A tyrosine, one helical turn beyond a proline, is the most distinctive residue of this site on an HNH domain-containing protein from Bifidobacterium. The binder was a 72-residue helical minibinder, and each mutant was compared with the best version so far, the working design. Nothing was measured in the lab: all structures and outcomes here were computed.

Target: MSRRKTDNPSKKTCDMVDSRDGYRCVRCGRSLYAVSGSRHHRMLRKQAPKSIKHNVENLILLCGSGDTGCHGYVHANPAESYGKGWMVKSYEIPASKPLLTFHGWVLLHHDGTMAPYRMEKS

Starting binder: MDDEDEDERELIESIKYELHELLEAKDIEAAYKLLEMNYEVFKENNDEEEAERFKKERKKIFKEYLKKKFNK

## Mutant 1: L11K+N45Y

L11K+N45Y was predicted to harm binding. It put a charge in place of a leucine on the binder's first helix and a bulky ring on its second. Neither the starting design nor this mutant could be placed reliably on the target, so contacts offered no explanation.

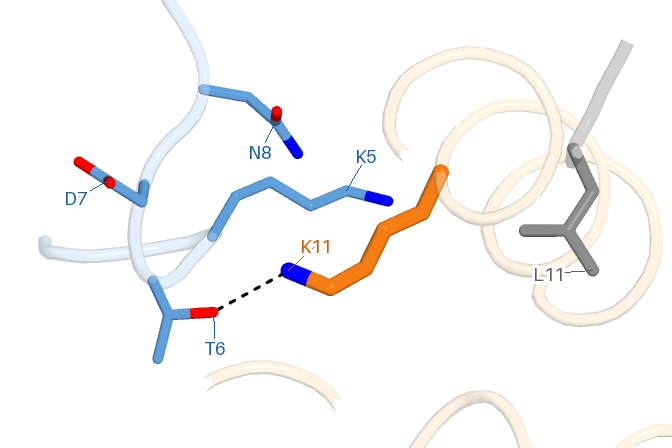
L11K near target K5, T6, D7 and N8, with the old binder overlaid on the new placement, the old side chain gray, the new one orange and target residues blue. In every panel, a dashed line is a polar contact in that particular model; the description keeps to bonds found in a majority of the models.

## Mutant 2: E10A+E44D

E10A+E44D made for a worse binder in the prediction. One swap removed an acid from helix 1, and the other shortened an acid on helix 2. The binding mode remained uncertain, leaving the cause unknown.

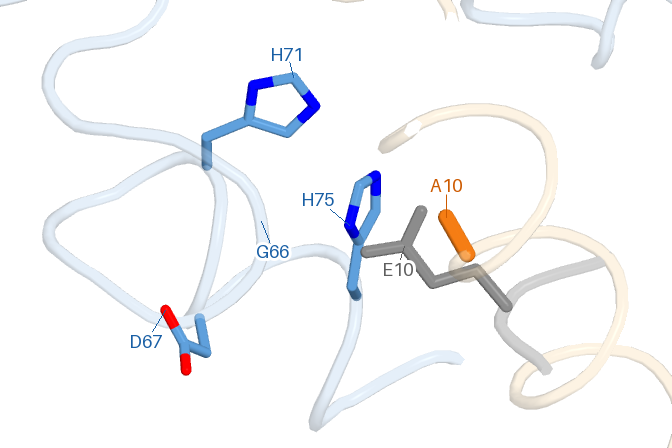
E10A with target G66, D67, H71 and H75.

## Mutant 3: E13I+S14A

Following E13I+S14A, the binder was expected to hold the target more tightly. A well-defined complex appeared for the first time, with binder I13 against target P78 and binder A14 just brushing target L44, Q47, Y82 and M87. Replacing two polar side chains on helix 1 plausibly made that face easier to bury against a largely nonpolar patch. The pair became the working design.

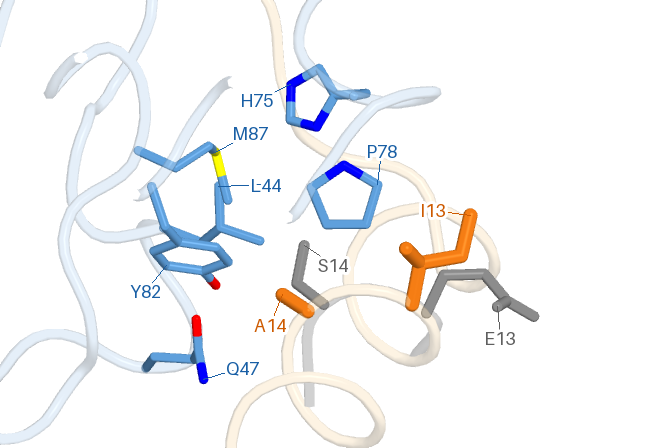
S14A and E13I with target L44, Q47, H75, P78, Y82 and M87.

## Mutant 4: L11G+F42Y

L11G+F42Y seemed to hurt predicted binding badly. Binder L11 had rested against target K46 and Q47, and binder F42 against target K46. Afterwards the binder had no dependable placement. Glycine both removes a packing side chain and destabilizes a helix, which made it the likelier culprit, though it was not tested alone.

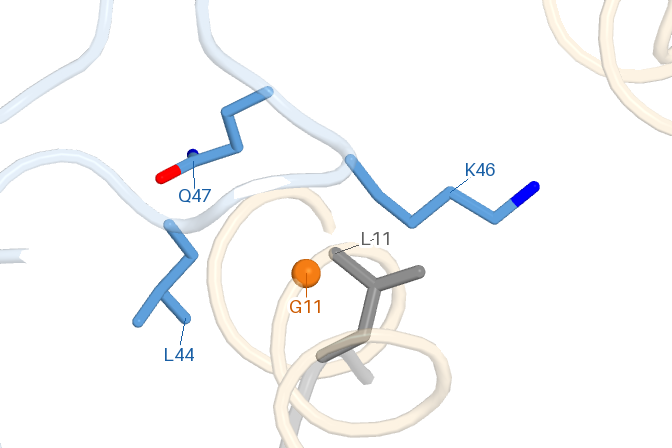
L11G with target L44, K46 and Q47.

## Mutant 5: Y17L

Following Y17L, modelled binding was reduced. The tyrosine on binder helix 1 had covered target P78, A79 and Y82, and with leucine the complex was no longer well defined. Aromatic rings stack well against proline and other rings, so this patch probably needed a broad, flat surface that leucine could not supply.

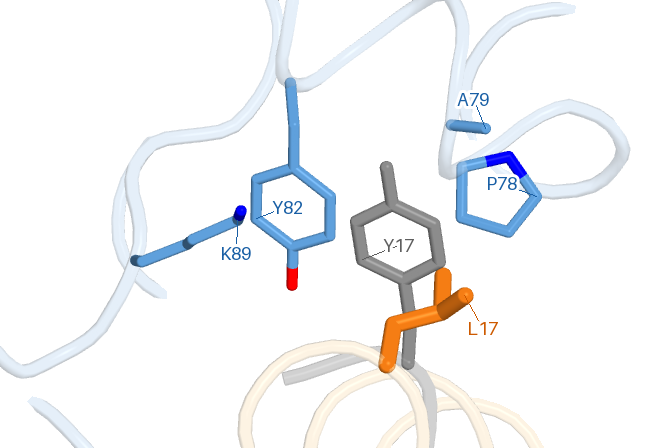
Y17L with target P78, A79, Y82 and K89.

## Mutant 6: E18Q+E21P+E44A

The E18Q+E21P+E44A variant lost predicted affinity, and its position on the target became uncertain. Binder E18 had hydrogen bonded to target Q47, Y82 and S90, including the S90 backbone. Binder E21 had formed a salt bridge with target K89, while binder E44 only grazed target P49 and K50. Neutralizing E18, losing the salt bridge or putting proline into helix 1 could each have been responsible.

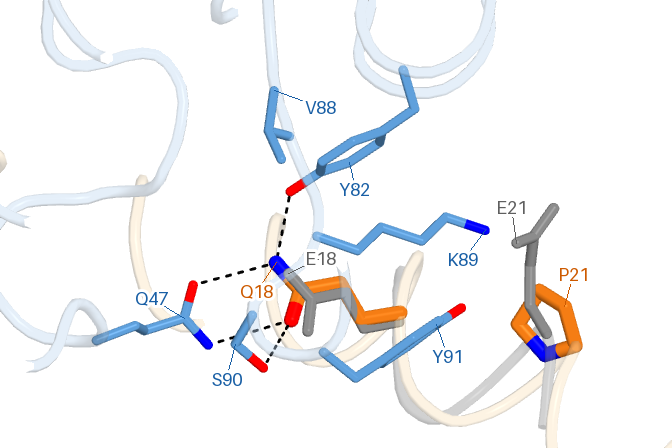
E18Q and E21P with target Q47, Y82, V88, K89, S90 and Y91.

## Mutant 7: V41T

For computed binding, V41T was inconsequential. The valine on binder helix 2 had sat against target Q47, A48 and P49, and threonine kept the first two. Their similar branched shapes probably explained the tolerance. Valine stayed in the working design.

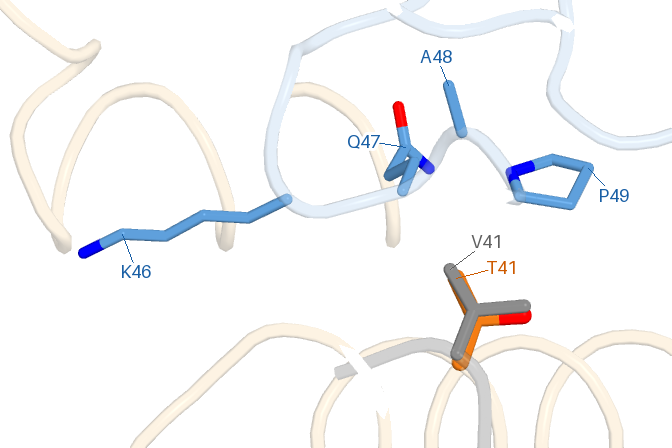
V41T with target K46, Q47, A48 and P49.

## Mutant 8: I13E+M37I

I13E+M37I made for an essentially unchanged binder in the model, and was not kept. Binder position 13 lost its contact with target P78, position 37 on helix 2 lost target S90 and Y91, and binder E50 no longer paired with target K46. Those contacts appeared dispensable. Since restoring E13 was tolerated, S14A may have been the more important half of mutant 3, although M37I clouded that comparison.

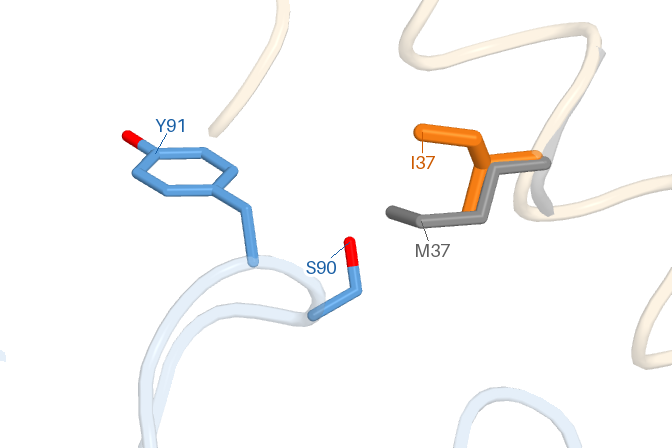
M37I with target S90 and Y91.

## Mutant 9: E10Q+F42Y+N45Q

Following E10Q+F42Y+N45Q, the binder was predicted to bind more tightly. Binder Q10 stayed against target H75 and added a hydrogen bond to the backbone of target G66. An amide can donate that bond where a carboxylate cannot, and it avoids repelling nearby target D67.

Binder Y42 touched target K46 more lightly than phenylalanine had. Binder Q45 kept the asparagine's hydrogen bonds to target K53 and the A48 backbone, and added packing against K53. All three swaps were carried forward, with their individual shares unresolved.

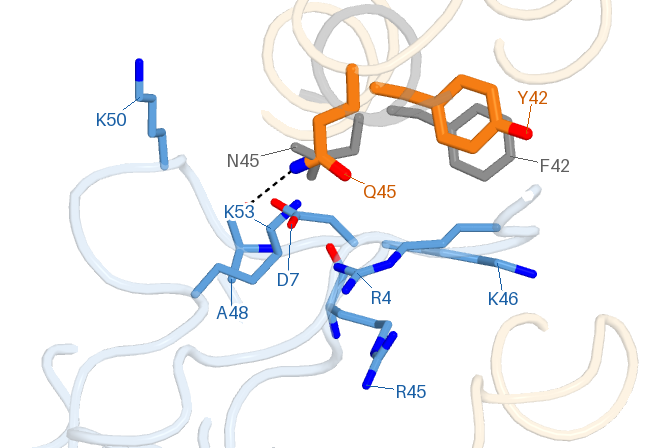
N45Q and F42Y with target residues including R45, K46, A48, K50 and K53.

## Mutant 10: D7E+V41T

D7E+V41T seemed to hurt severely, according to the prediction. In the binder's N-terminal loop, D7 had sat close to the like charge of target D67. The longer E7 instead formed a salt bridge with target R45 and leaned on target K46, while binder T41 kept the valine's contacts.

That looked attractive locally, but the binder shifted, and its M1 came away from target Y23, L32 and G37. V41T had been harmless in an earlier background, so D7E was the main suspect, perhaps by pulling the loop out of place.

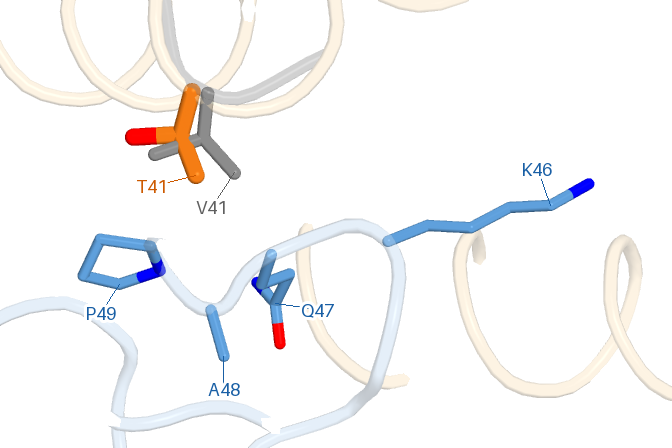
V41T with target K46, Q47, A48 and P49.

## Mutant 11: Q45N

Following Q45N, predicted binding was weaker. Binder N45 still hydrogen bonded to target K53, but lost the packing against it and the bond to the target A48 backbone. Binder E6 also lost a backbone hydrogen bond with target K46. This reversal isolated one swap from mutant 9 and suggested that glutamine's extra reach was useful at the end of helix 2.

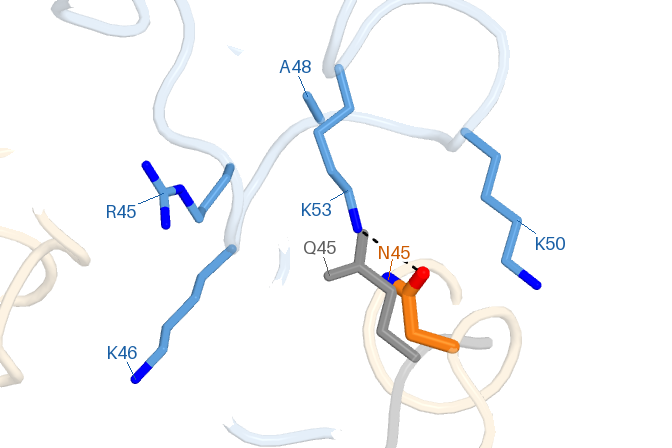
Q45N with target R45, K46, A48, K50 and K53.

## Mutant 12: Q45N+N46S

The Q45N+N46S variant was also expected to lose affinity. Binder N45 now made only glancing contact with target K50 and K53, and binder loop position 46 had no lasting contact as either residue. Given the previous mutant, the shorter amide at 45 was a sufficient explanation.

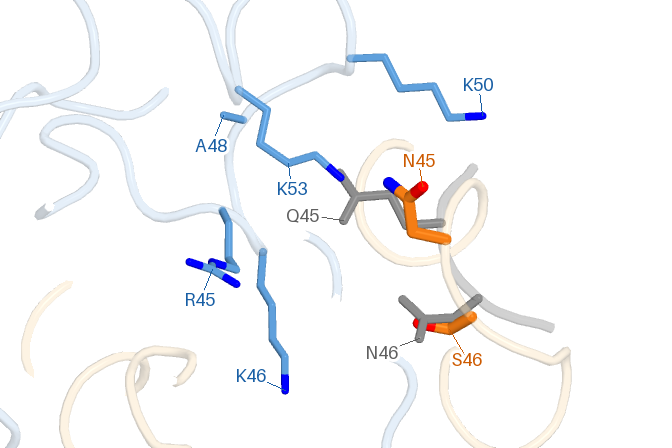
Q45N and N46S with target R45, K46, A48, K50 and K53.

## Mutant 13: R9S+L11H

R9S+L11H was harmful to modelled binding. Serine at binder position 9 gave up the arginine's salt bridge to target D67. Binder H11 kept the leucine's packing, reached target L44 and hydrogen bonded to target Q47, but binder E18 lost its own bond to Q47. Either the missing charge pair or a disturbed network around Q47 could have outweighed the new contacts.

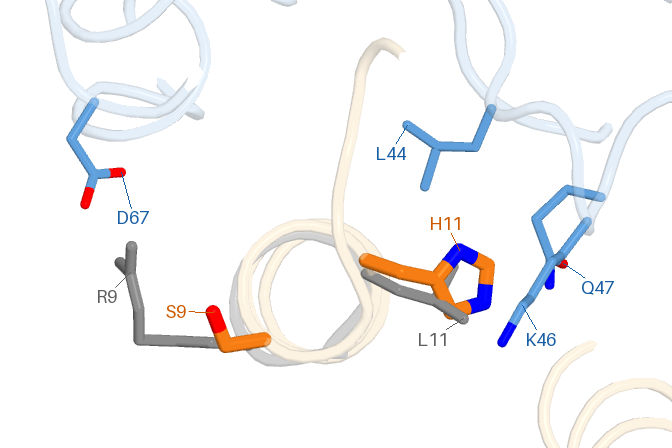
L11H and R9S with target L44, K46, Q47 and D67.

## Mutant 14: N46S

N46S alone left the binder about the same in the prediction. Neither side chain engaged the target consistently, although some contacts of the binder's N-terminal loop rearranged. This supported blaming Q45N in mutant 12. The working design kept N46 at this stage.

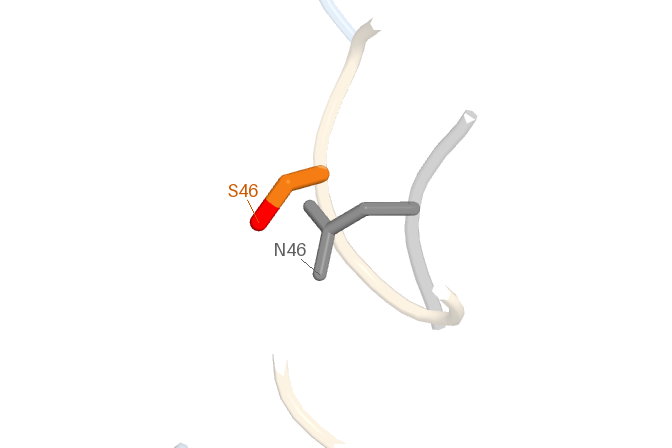
N46S, with no target residue close enough to be drawn.

## Mutant 15: L19F

Following L19F, the binder was expected to grip the target more tightly. Neither residue at this helix 1 position held any contact with the target. Elsewhere, binder D5 moved from target R45 toward target H40 and H41. The larger ring may have adjusted the binder's internal packing, but the contacts did not explain the gain. F19 joined the working design.

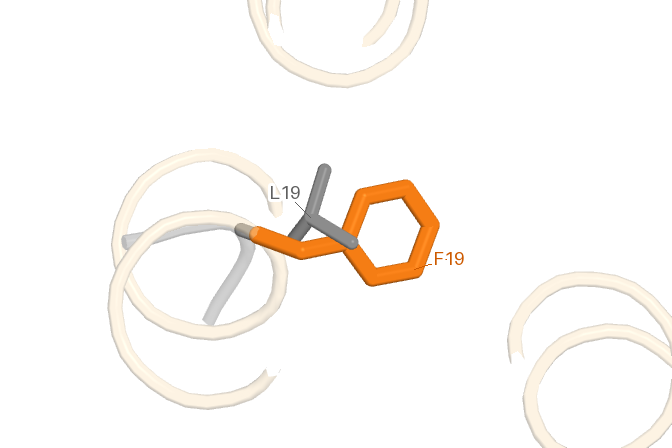
L19F, with no target residue near enough to be drawn.

## Mutant 16: E6Q+I15L+E21W

E6Q+I15L+E21W seemed to hurt computed binding greatly, leaving no trustworthy complex. Binder E6 had lain against target L44 and R45 and hydrogen bonded to the backbone of R45 and K46. Binder I15 had only skimmed target Q47, and binder E21 had paired with target K89. Removing two acids from a basic surface was a plausible cause, since a carboxylate accepts backbone hydrogen bonds especially well. The bulk of tryptophan might also have contributed.

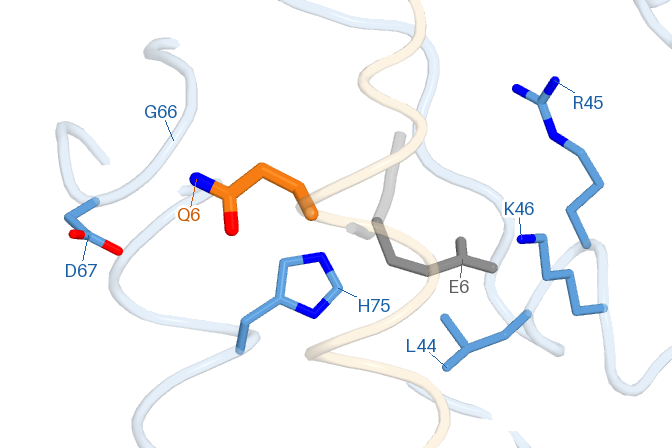
E6Q with target L44, R45, K46, G66, D67 and H75.

## Mutant 17: N46S+D47T

Following N46S+D47T, predicted binding was enhanced. Binder N46 had by now acquired a hydrogen bond to target K46, which serine gave up, and binder position 47 stayed clear of the target throughout. Neighboring binder Q45 traded its bond to the target A48 backbone for one to the R45 backbone, and settled against target K46.

The loop swaps may therefore have worked by repositioning Q45. The earlier neutral result for N46S pointed toward D47T, but that test predated F19. Both swaps were kept.

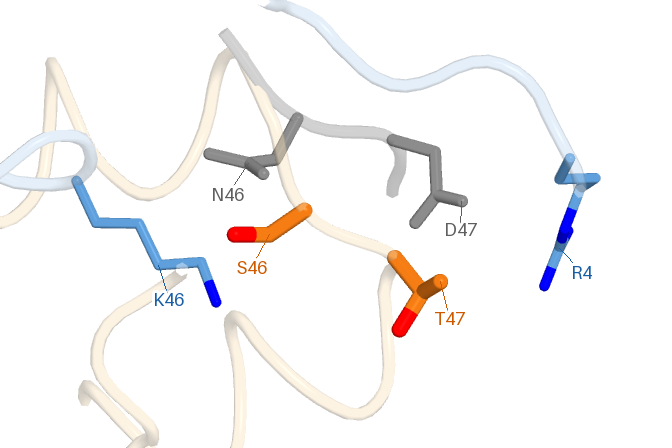
N46S and D47T with target R4 and K46.

## Mutant 18: D5E+I13M

The D5E+I13M variant kept roughly the predicted affinity of the working design and was not adopted. Binder D5 had formed a salt bridge with target R45, whereas E5 paired with target K46 and touched K5 and R45. Binder M13 lay against target P78 as isoleucine had. Each swap apparently exchanged one interaction for a comparable one.

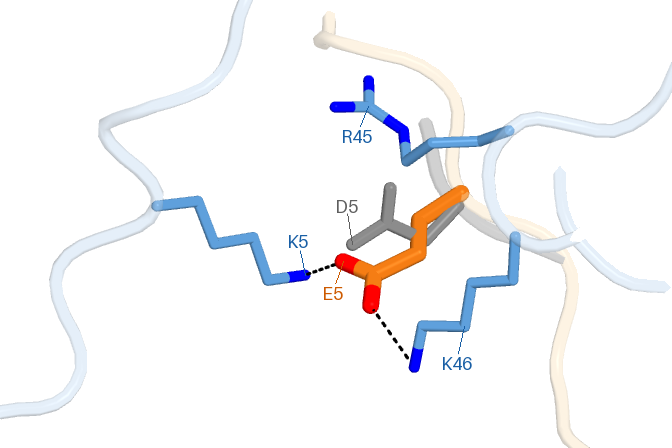
D5E with target K5, R45 and K46.

## What the predictions favored

The best design was mutant 17, which carried E10Q+E13I+S14A+L19F+F42Y+N45Q+N46S+D47T. It had a confidently modelled interface and was predicted to bind far better than the start.

Final binder: MDDEDEDERQLIIAIKYEFHELLEAKDIEAAYKLLEMNYEVYKEQSTEEEAERFKKERKKIFKEYLKKKFNK

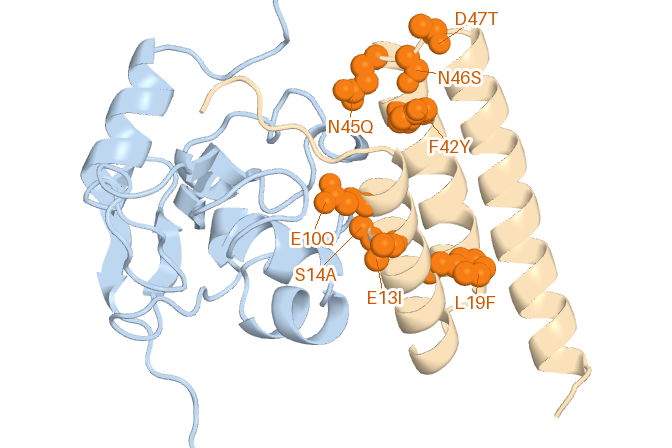
The final complex, with the target pale blue, the binder pale orange and side chains that differ from the start as orange spheres.

On binder helix 1, the predictions favored an aromatic at 17 over target P78, A79 and Y82, a small nonpolar residue at 14, and leucine at 11 against target K46 and Q47. Polar partners flanked them: binder R9 and Q10 at target D67 and G66, binder E18 among target Q47, Y82 and S90, and binder E21 at target K89. Of these, only Y17 was tested alone.

The target's R45 to Q47 stretch was best served by acids at binder 5 and 6 and by glutamine at 45, long enough to reach its backbone. Binder N38, V41 and Y42 lined the same region, binder L22 and L34 covered target Y91, and binder M1 tucked against target Y23 and its neighbors. Positions 13, 37 and 41 were more forgiving, while F19 and the S46/T47 pair appeared to help indirectly.

The predictions argued against leucine at 17, asparagine at 45, and combinations that put glycine or proline in helix 1 or removed the charges at 6, 9, 18 or 21. They also cautioned against lengthening D7, where a new salt bridge came with a shifted binder and much weaker predicted binding.